# Shaping a nanobody interface on a photolyase domain

The target is the photolyase/cryptochrome alpha/beta domain of deoxyribodipyrimidine photo-lyase from Thermus thermophilus. The site spans two helices, neighboring loops and the domain's C-terminal stretch, with exposed leucines bordered by charged residues.

Target sequence: GPLLVWHRGDLRLHDHPALLEALARGPVVGLVVLDPNNLKTTPRRRAWFLENVRALREAYRARGGALWVLEGLPWEKVPEAARRLKAKAVYALTSYTPYGRYRDAKVQEALPVPLHLLPAPHL

Starting nanobody: QWQLVESGGGLVQAGGSLRLSCTASGFISSSHPNGWYRQTAGNEREWVAFIYSEIQINYADSVKGRFTISRDNAKNTVYLQMNSLKPEDTAVYYCATFPFQILSSPSWGQGTPVTVSS

The predicted pose of the binder on its target:
Amino acid sequence: GPLLVWHRGDLRLHDHPALLEALARGPVVGLVVLDPNNLKTTPRRRAWFLENVRALREAYRARGGALWVLEGLPWEKVPEAARRLKAKAVYALTSYTPYGRYRDAKVQEALPVPLHLLPAPHL
Amino acid sequence: QWQLVESGGGLVQAGGSLRLSCTASGFISSSHPNGWYRQTAGNEREWVAFIYSEIQINYADSVKGRFTISRDNAKNTVYLQMNSLKPEDTAVYYCATFPFQILSSPSWGQGTPVTVSS
């Protein structure tokens, strides 16, 4: 099966070591989970985020790939996507926030495959 | 397809330096990410560094501060300057060029062995 590249705040294909590492291992499918814990924000900021998700989906499509977009809790939806796609592993950039560390730990616990975290590039 | 040739590997004492080169047969542009990987026997290749531009560079934690990746597009060449070498840096080093426009596997070189003696 493919490698999943799980995007969080990193809605881009450039400067993305997790994407490159996944491509070095095999075919890639992108994944975004619309997490209610991250969408507790202003309507303007939420709209901006969703526009970036649409742009990312088109960036994948233009390059012969696909971006899956699921809505819900990451520790439920990331494992769901991995099972449905028969993914071999999930790749993401390391999150250093308290919520991000908590979320990634819960996702790793729930995943039937490895979660690989690569260092996030410069902010 | 790019054909990539690594050079510059060899035997060096711990604390020493080496500069690896990777020359491509095809045109390398700023839109193609390049990387260095390394591999020890019985293990999968481990990423070392990625370069997207002069200011968009990523390093593995184990080499940060000691290794520097750079690129000379006029010479179709990517470099890895390795300073303060340690025995655990011993590996076969491979360069990679990613055809980012189509989200596919990178092109790999044949590798250049590096041995760091204690």
């Amino acid at each position: 099966g493919p490698l999943l590249v799980w995007h969080r705040g990193d809605l881009r294909l450039h400067d993305h070591p997790a994407l490159l590492e996944a491509l070095a291992r095999g075919p890639v499918v992108g994944l975004v989970v619309l997490d209610p814990n991250n969408l507790k924000t202003t309507p303007r900021r939420r709209a901006w985020f969703l526009e970036n998700v649409r742009a990312l989906r088109e960036a994948y499509r233009a390059r012969g790939g696909a971006l899956w977009v699921l809505e819900g809790l990451p520790w439920e939806k990331v494992p769901e996507a991995a099972r449905r796609l028969k993914a071999k592993a999930v790749y993401a950039l390391t999150s250093y926030t308290p919520y991000g560390r908590y979320r990634d730990a819960k996702v790793q616990e729930a995943l039937p495959v490895p979660l690989h975290l690569l260092p996030a590039p410069h902010l | 397809q790019w054909q990539l040739v690594e050079s510059g590997g060899g035997l060096v004492q711990a604390g020493g330096s080496l500069r690896l080169s990777c020359t491509a047969s095809g045109f390398i542009s700023s839109s193609h990410p390049n990387g260095w990987y390394r591999q020890t026997a019985g293990n999968e290749r481990e990423w070392v560094a990625f370069i997207y531009s002069e200011i968009q560079i990523n390093y593995a934690d184990s080499v940060k501060g000691r290794f520097t990746i750079s690129r000379d597009n006029a010479k179709n060449t990517v470099y890895l300057q390795m300073n303060s070498l340690k025995p655990e840096d011993t590996a076969v080093y491979y360069c990679a060029t990613f055809p980012f426009q189509i989200l596919s596997s990178p092109s790999w070189g044949q590798g250049t062995p590096v041995t760091v003696s204690s």

Numbering is sequential along each chain and follows no antibody scheme. Nothing here is measured: structures and binding effects alike are computed predictions. Each step alters the parent sequence, meaning the best design so far.

## CDR2 and CDR3 on either side of the leucine patch

The first step combines Y52T, I102E, L103Q and P106K. Binder Tyr52 rests on target Asp15, His16 and Leu20, Ile102 grazes Arg63, Leu103 lies against Leu19, Leu23, Tyr60 and Arg63, and Pro106 meets Ala24. Taken together, the substitutions appear to disfavor predicted binding strongly. The binder can no longer be placed reliably, perhaps because polar groups replace several nonpolar contacts.

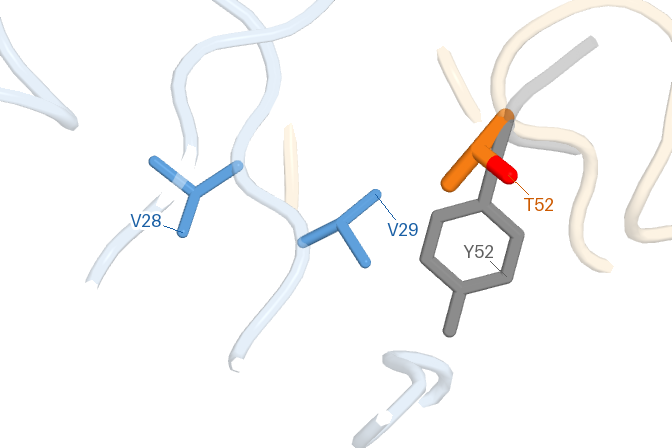
Y52T near target Val28 and Val29, with the old binder overlaid on the new pose (old side chain gray, new orange, target blue). Each close-up shows one of several predicted models, with close polar atoms joined by dashes; only those that persist from model to model count as bonds in the text.

Next, Y52N and I102R alter the same ring over target Leu20 and the light contact with Arg63. Afterward, the modelled binder probably holds on more loosely than the parent sequence. Binder Asn52 hydrogen-bonds to target Asp15 but loses the ring's packing, a possible cost, while Arg102 stays peripheral.

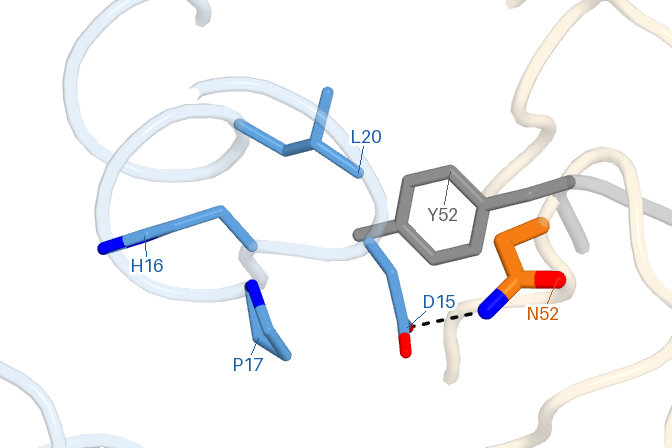
Y52N with target Asp15, His16, Pro17 and Leu20.

N58I and I102W replace side chains that rest on target Pro17 and skim Arg63, respectively. The pair is expected to leave the binder binding far less tightly. No dependable arrangement emerges, so contacts cannot explain the loss.

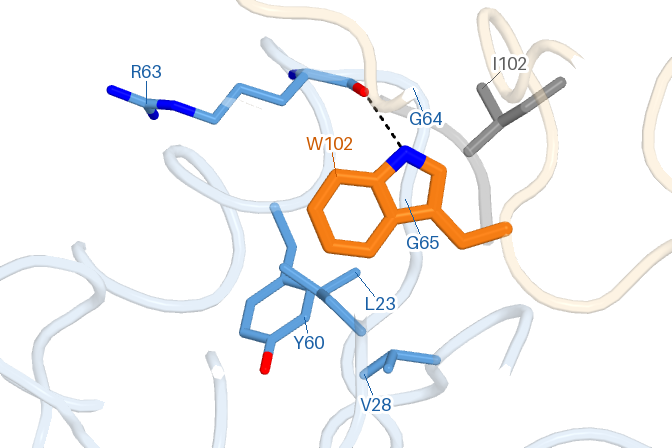
I102W, old binder overlaid on the new pose, with target Leu23, Tyr60 and Arg63.

Q56R and I102R change the glutamine lying against target Asp15 and the isoleucine beside Arg63. As a pair, they appear to favor predicted binding strongly, and both enter the parent sequence. Binder Arg56 forms a salt bridge with Asp15, and Asn58 gains hydrogen bonds to the target backbone at Pro119 and Ala120. Since binder Arg102 only brushes the surface, charge pairing is the likelier cause, though neither substitution is tested alone.

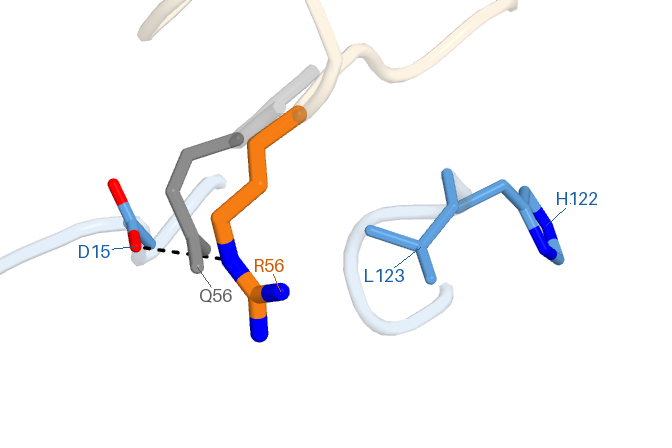
Q56R with target Asp15, His122 and Leu123.

## The central helix and its borders

P33V, F98L, Q101E and S104M follow. Binder Pro33 and Phe98 share target Leu20, with Phe98 also covering Leu23 and Ala24; Gln101 skims target Ala62 and Arg63, and Ser104 skims Leu23. After this step, the predicted hold is far looser. The binder's placement becomes uncertain, possibly because its cover over the helix is disturbed.

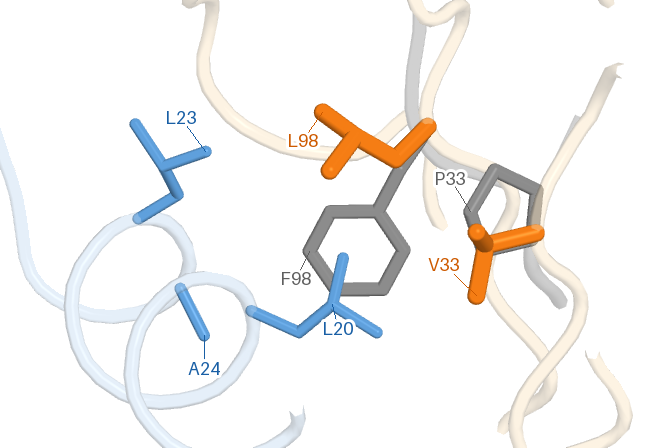
F98L and P33V with target Leu20, Leu23 and Ala24.

N58H and Q101E replace the asparagine bonded to the target's C-terminal backbone and the glutamine near Arg63. They are expected to leave the binder binding less tightly. Binder His58 trades two backbone hydrogen bonds for one to target Asp15, and binder Tyr37, Phe50 and Tyr52 each lose some packing. These surrounding losses may matter more than either new side chain.

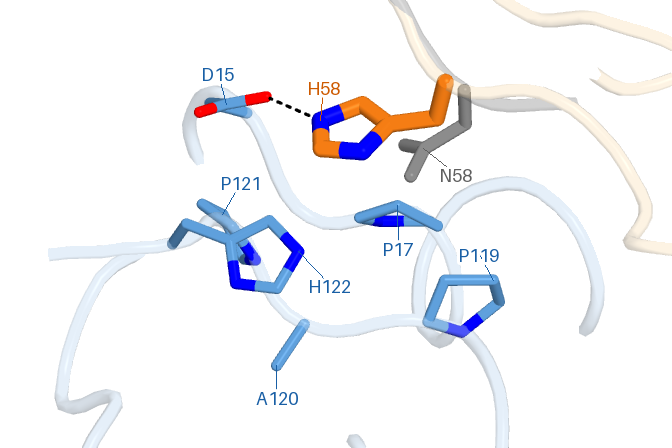
N58H with target Asp15, Pro17, Pro119 and Ala120.

L103F and S104W enlarge two neighbors. Binder Leu103 nestles among target Leu19, Leu23 and Tyr60 and shares a backbone hydrogen bond with Arg63, whereas Ser104 hardly reaches Leu23. Together, the substitutions appear to disfavor predicted binding. Phe103 reaches target Leu13 and Gly65 but loses Leu19, Leu23 and the hydrogen bond, suggesting a poor fit for a ring. Trp104 finds no lasting partner.

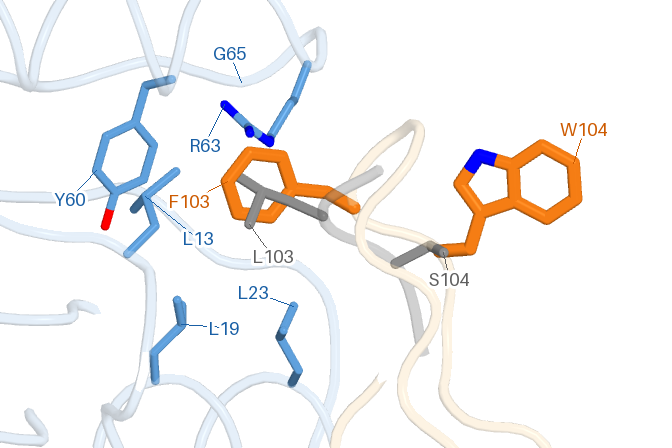
L103F and S104W with target Leu13, Leu19, Leu23, Tyr60 and Arg63.

P33A, I55G, I57T and F98L alter the pair over target Leu20 and two isoleucines near target His122, to which Ile57 bonds through its backbone. The modelled binder then holds on far more loosely. Its residues 55 and 57 disengage, Ala33 shifts to target Asp15, and Leu98 leaves Leu23 and Ala24 for His16 and Leu19. The binder seems to slide along the helix.

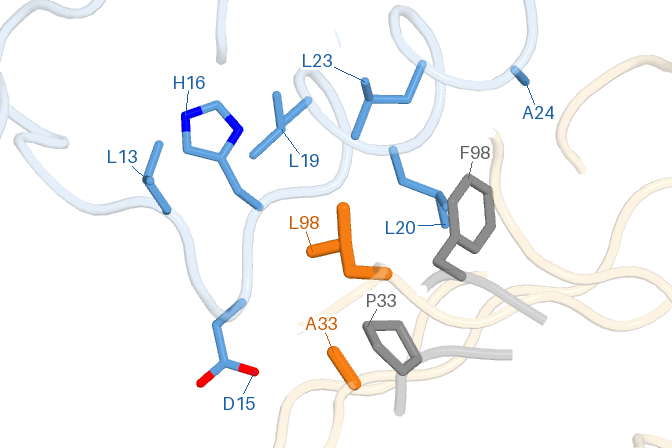
F98L and P33A with target Asp15, His16, Leu19, Leu20, Leu23 and Ala24.

I55V, Q101R, L103D and S105W change the well-packed binder Leu103 and three marginal contacts, near target His122, Arg63 and Leu23. Binding is expected to be far weaker. No reliable complex results; placing a carboxylate among the target's leucines is a plausible cause.

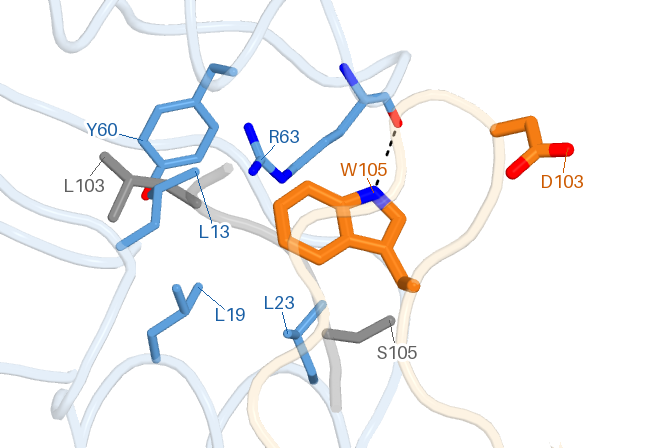
L103D and S105W, old binder overlaid on the new pose, with target Leu19, Leu23, Tyr60 and Arg63.

## Around target Asp15 and Pro17

N58H returns with F100V, replacing the backbone-bonded asparagine and a phenylalanine that grazes target Arg63. Taken together, they appear binding-neutral in the prediction. Binder His58 again bonds to target Asp15 and retains Pro17 and Pro121, which may offset the lost bonds. Val100 stays marginal.

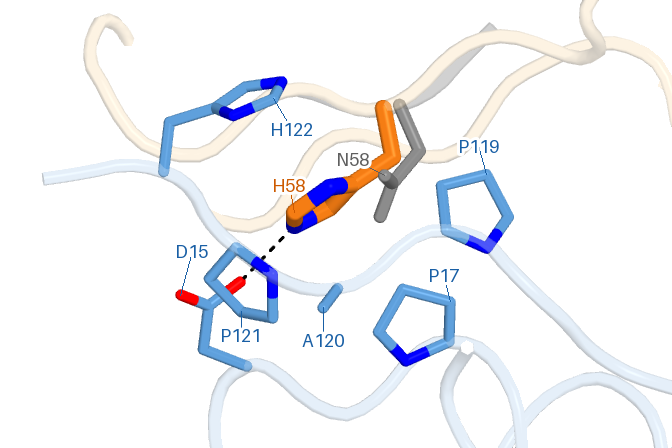
N58H with target Asp15, Pro17 and Pro121.

F50V and N58W change two residues on target Pro17, of which Phe50 also covers Leu20. After them, the predicted hold is far looser. Binder Trp58 lies across target Asp15, Pro17 and Pro121, but Val50 scarcely reaches Leu20 and binder Tyr37 loses target Glu21. Redistributing bulk may unseat this face.

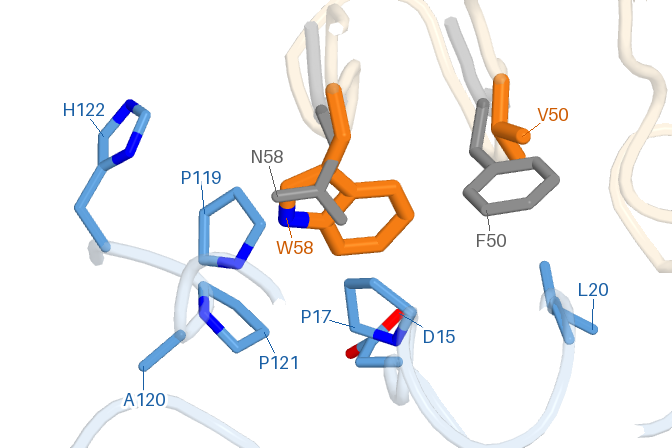
N58W and F50V with target Asp15, Pro17, Leu20 and Pro121.

Y52S, I57T, N58H and Q101E come next. Binder Tyr52 covers target Asp15, Leu20 and Pro121, Ile57 and Asn58 bond to the target's C-terminal backbone, and Gln101 skims Arg63. The set is expected to tighten binding slightly, and all four are carried forward. Ser52 touches Asp15, His58 hydrogen-bonds to it, and Thr57 makes no persistent contact. Because N58H with Q101E fares worse without the other two, the changes at 52 and 57 seem to compensate, perhaps by making room around Asp15.

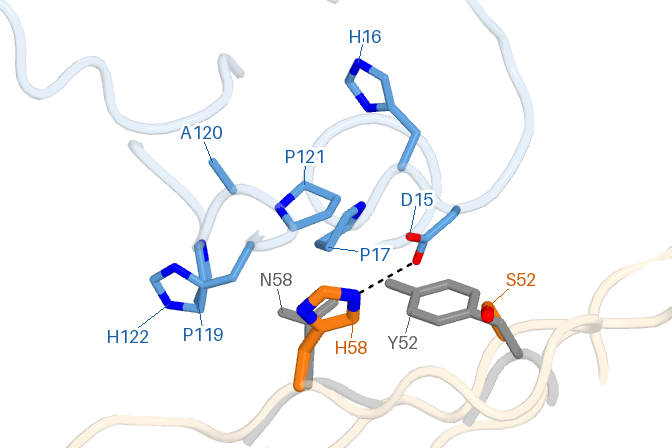
N58H and Y52S with target Asp15, His16, Pro17 and Pro121.

## CDR3 and its neighbors across the site

S52F, P99S, S104T and P106A involve contacts with target Asp15 (Ser52), Ala24 (Pro106) and, faintly, Leu23 (Ser104); Pro99 has no regular partner. Collectively, they appear to disfavor predicted binding strongly. Binder Phe52 gains packing, yet Leu103 loses both target leucines and its backbone bond. Removing two prolines may loosen the loop that positions it.

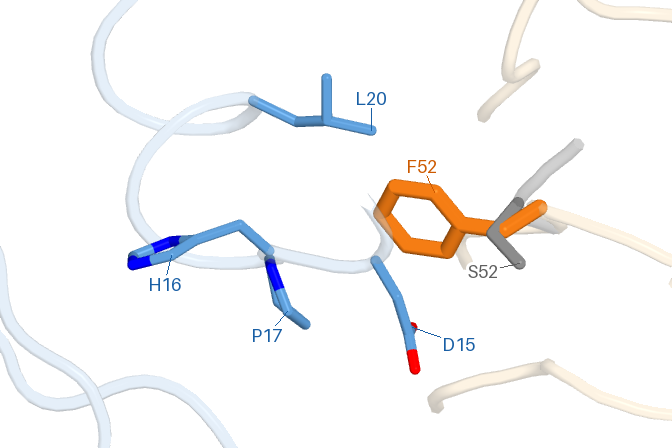
S52F with target Asp15, His16, Pro17 and Leu20.

R56Y and L103W replace the salt-bridge partner of target Asp15 and the leucine beside target Leu19 and Leu23. Afterward, the modelled binder holds on far more loosely. Its Tyr56 touches Asp15 without pairing charges, and Trp103 loses Leu19 and the bond to target Arg63. Either loss could contribute.

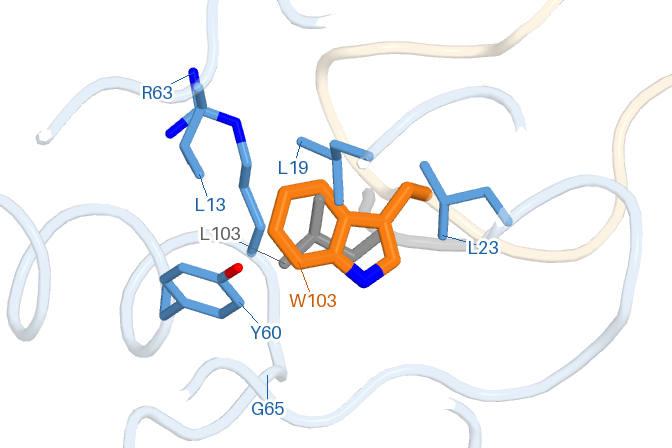
L103W with target Leu13, Leu19, Leu23, Tyr60 and Arg63.

P33A and S104T alter a contact with target Leu20 and a glancing one with Leu23. They are expected to leave binding about as tight. Both contacts persist, suggesting that these positions tolerate modest changes.

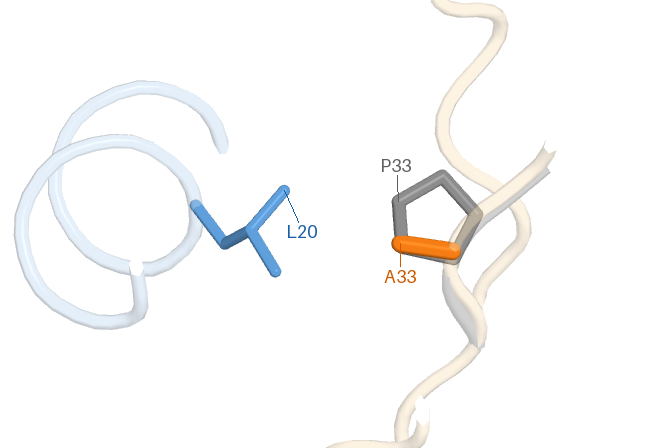
P33A with target Leu20.

S31T, P33A, F98S and S104R change a serine without regular contacts, the pair over target Leu20, and the serine near Leu23. As a group, they appear to disfavor predicted binding strongly. Binder Ser98 hardly reaches the helix, and His58 and Leu103 lose their hydrogen bonds. With P33A tolerated in the preceding step, the missing ring is the leading suspect.

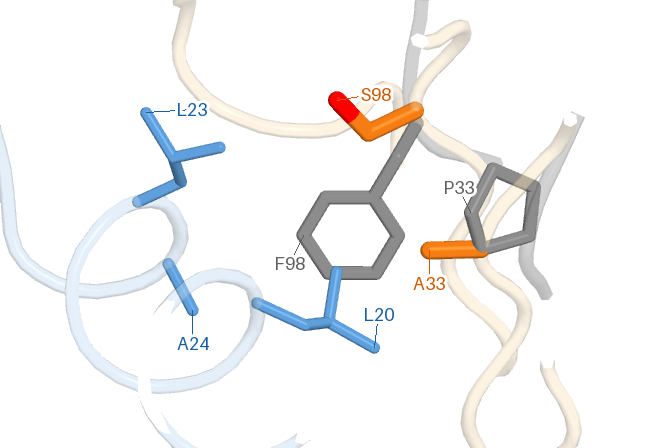
F98S and P33A with target Leu20, Leu23 and Ala24.

F100V and S105A replace residues that brush target Arg63 and Leu23. After this step, the predicted hold is slightly tighter, and both join the parent sequence. The backbone of binder Val100 hydrogen-bonds to Arg63, while Ala105 stays peripheral, so the gain may reflect a small adjustment of the loop.

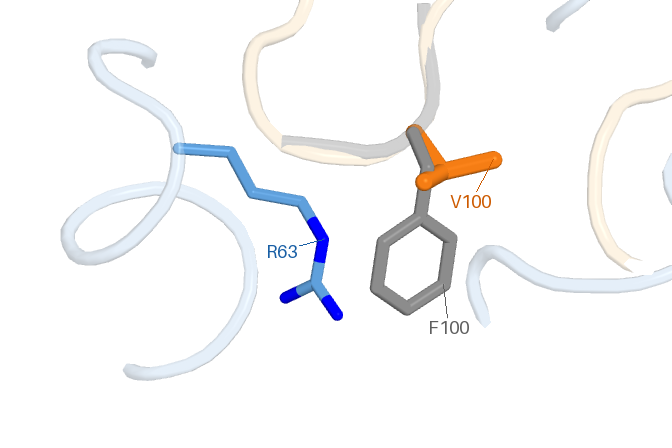
F100V with target Arg63.

E54S and H58S replace a glutamate without a regular partner and the histidine touching target Asp15, Pro17 and Pro121. Binding is expected to remain about as tight, and the parent sequence stands. Binder Ser58 keeps only Pro17, but Ser54 now hydrogen-bonds to Asp15 and Arg56 packs against the target's C-terminus, apparently compensating.

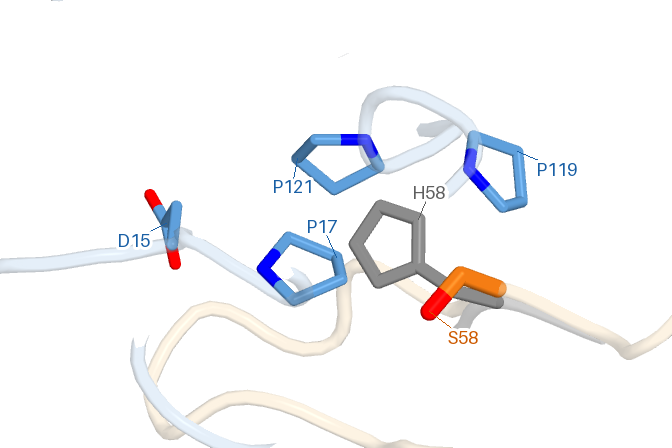
H58S with target Asp15, Pro17, Pro119 and Pro121.

## The interface as a whole

The best design carries Y52S, Q56R, I57T, N58H, F100V, Q101E, I102R and S105A, and is predicted to bind far better than the starting nanobody.

Final sequence: QWQLVESGGGLVQAGGSLRLSCTASGFISSSHPNGWYRQTAGNEREWVAFISSEIRTHYADSVKGRFTISRDNAKNTVYLQMNSLKPEDTAVYYCATFPVERLSAPSWGQGTPVTVSS

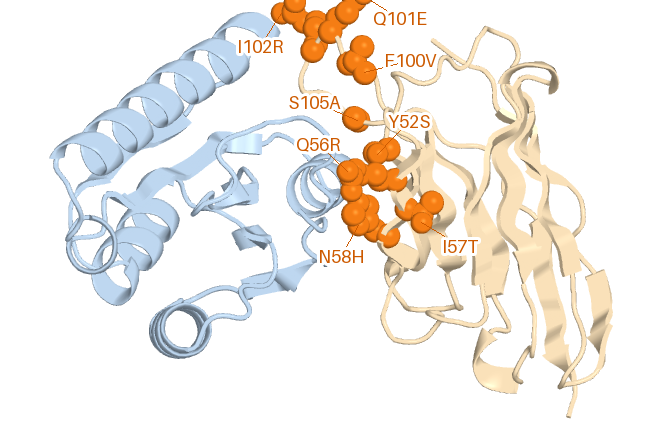
The final complex, with the target pale blue, the binder pale orange and substituted side chains as orange spheres.

The predictions favor a binder that meets target Asp15 with a positive charge at position 56, supported by hydrogen-bonding side chains such as Ser52 and His58. Over the central helix they favor aromatic rings at binder positions 50 and 98, a small nonpolar residue at 33, and leucine at 103, with the CDR3 backbone bonded to target Arg63. The unvaried framework completes the interface: binder Tyr37 meets target Glu21, Glu44 and Arg45 meet Arg25, Trp47 meets Leu118 and Pro119, and Trp108 meets Ala24.

The predictions argue against polar or aromatic replacements at binder position 103, smaller residues at 50 or 98, bulky hydrophobic ones at 58, and removal of the CDR3 prolines. Every step combines substitutions, so each of these preferences remains an inference.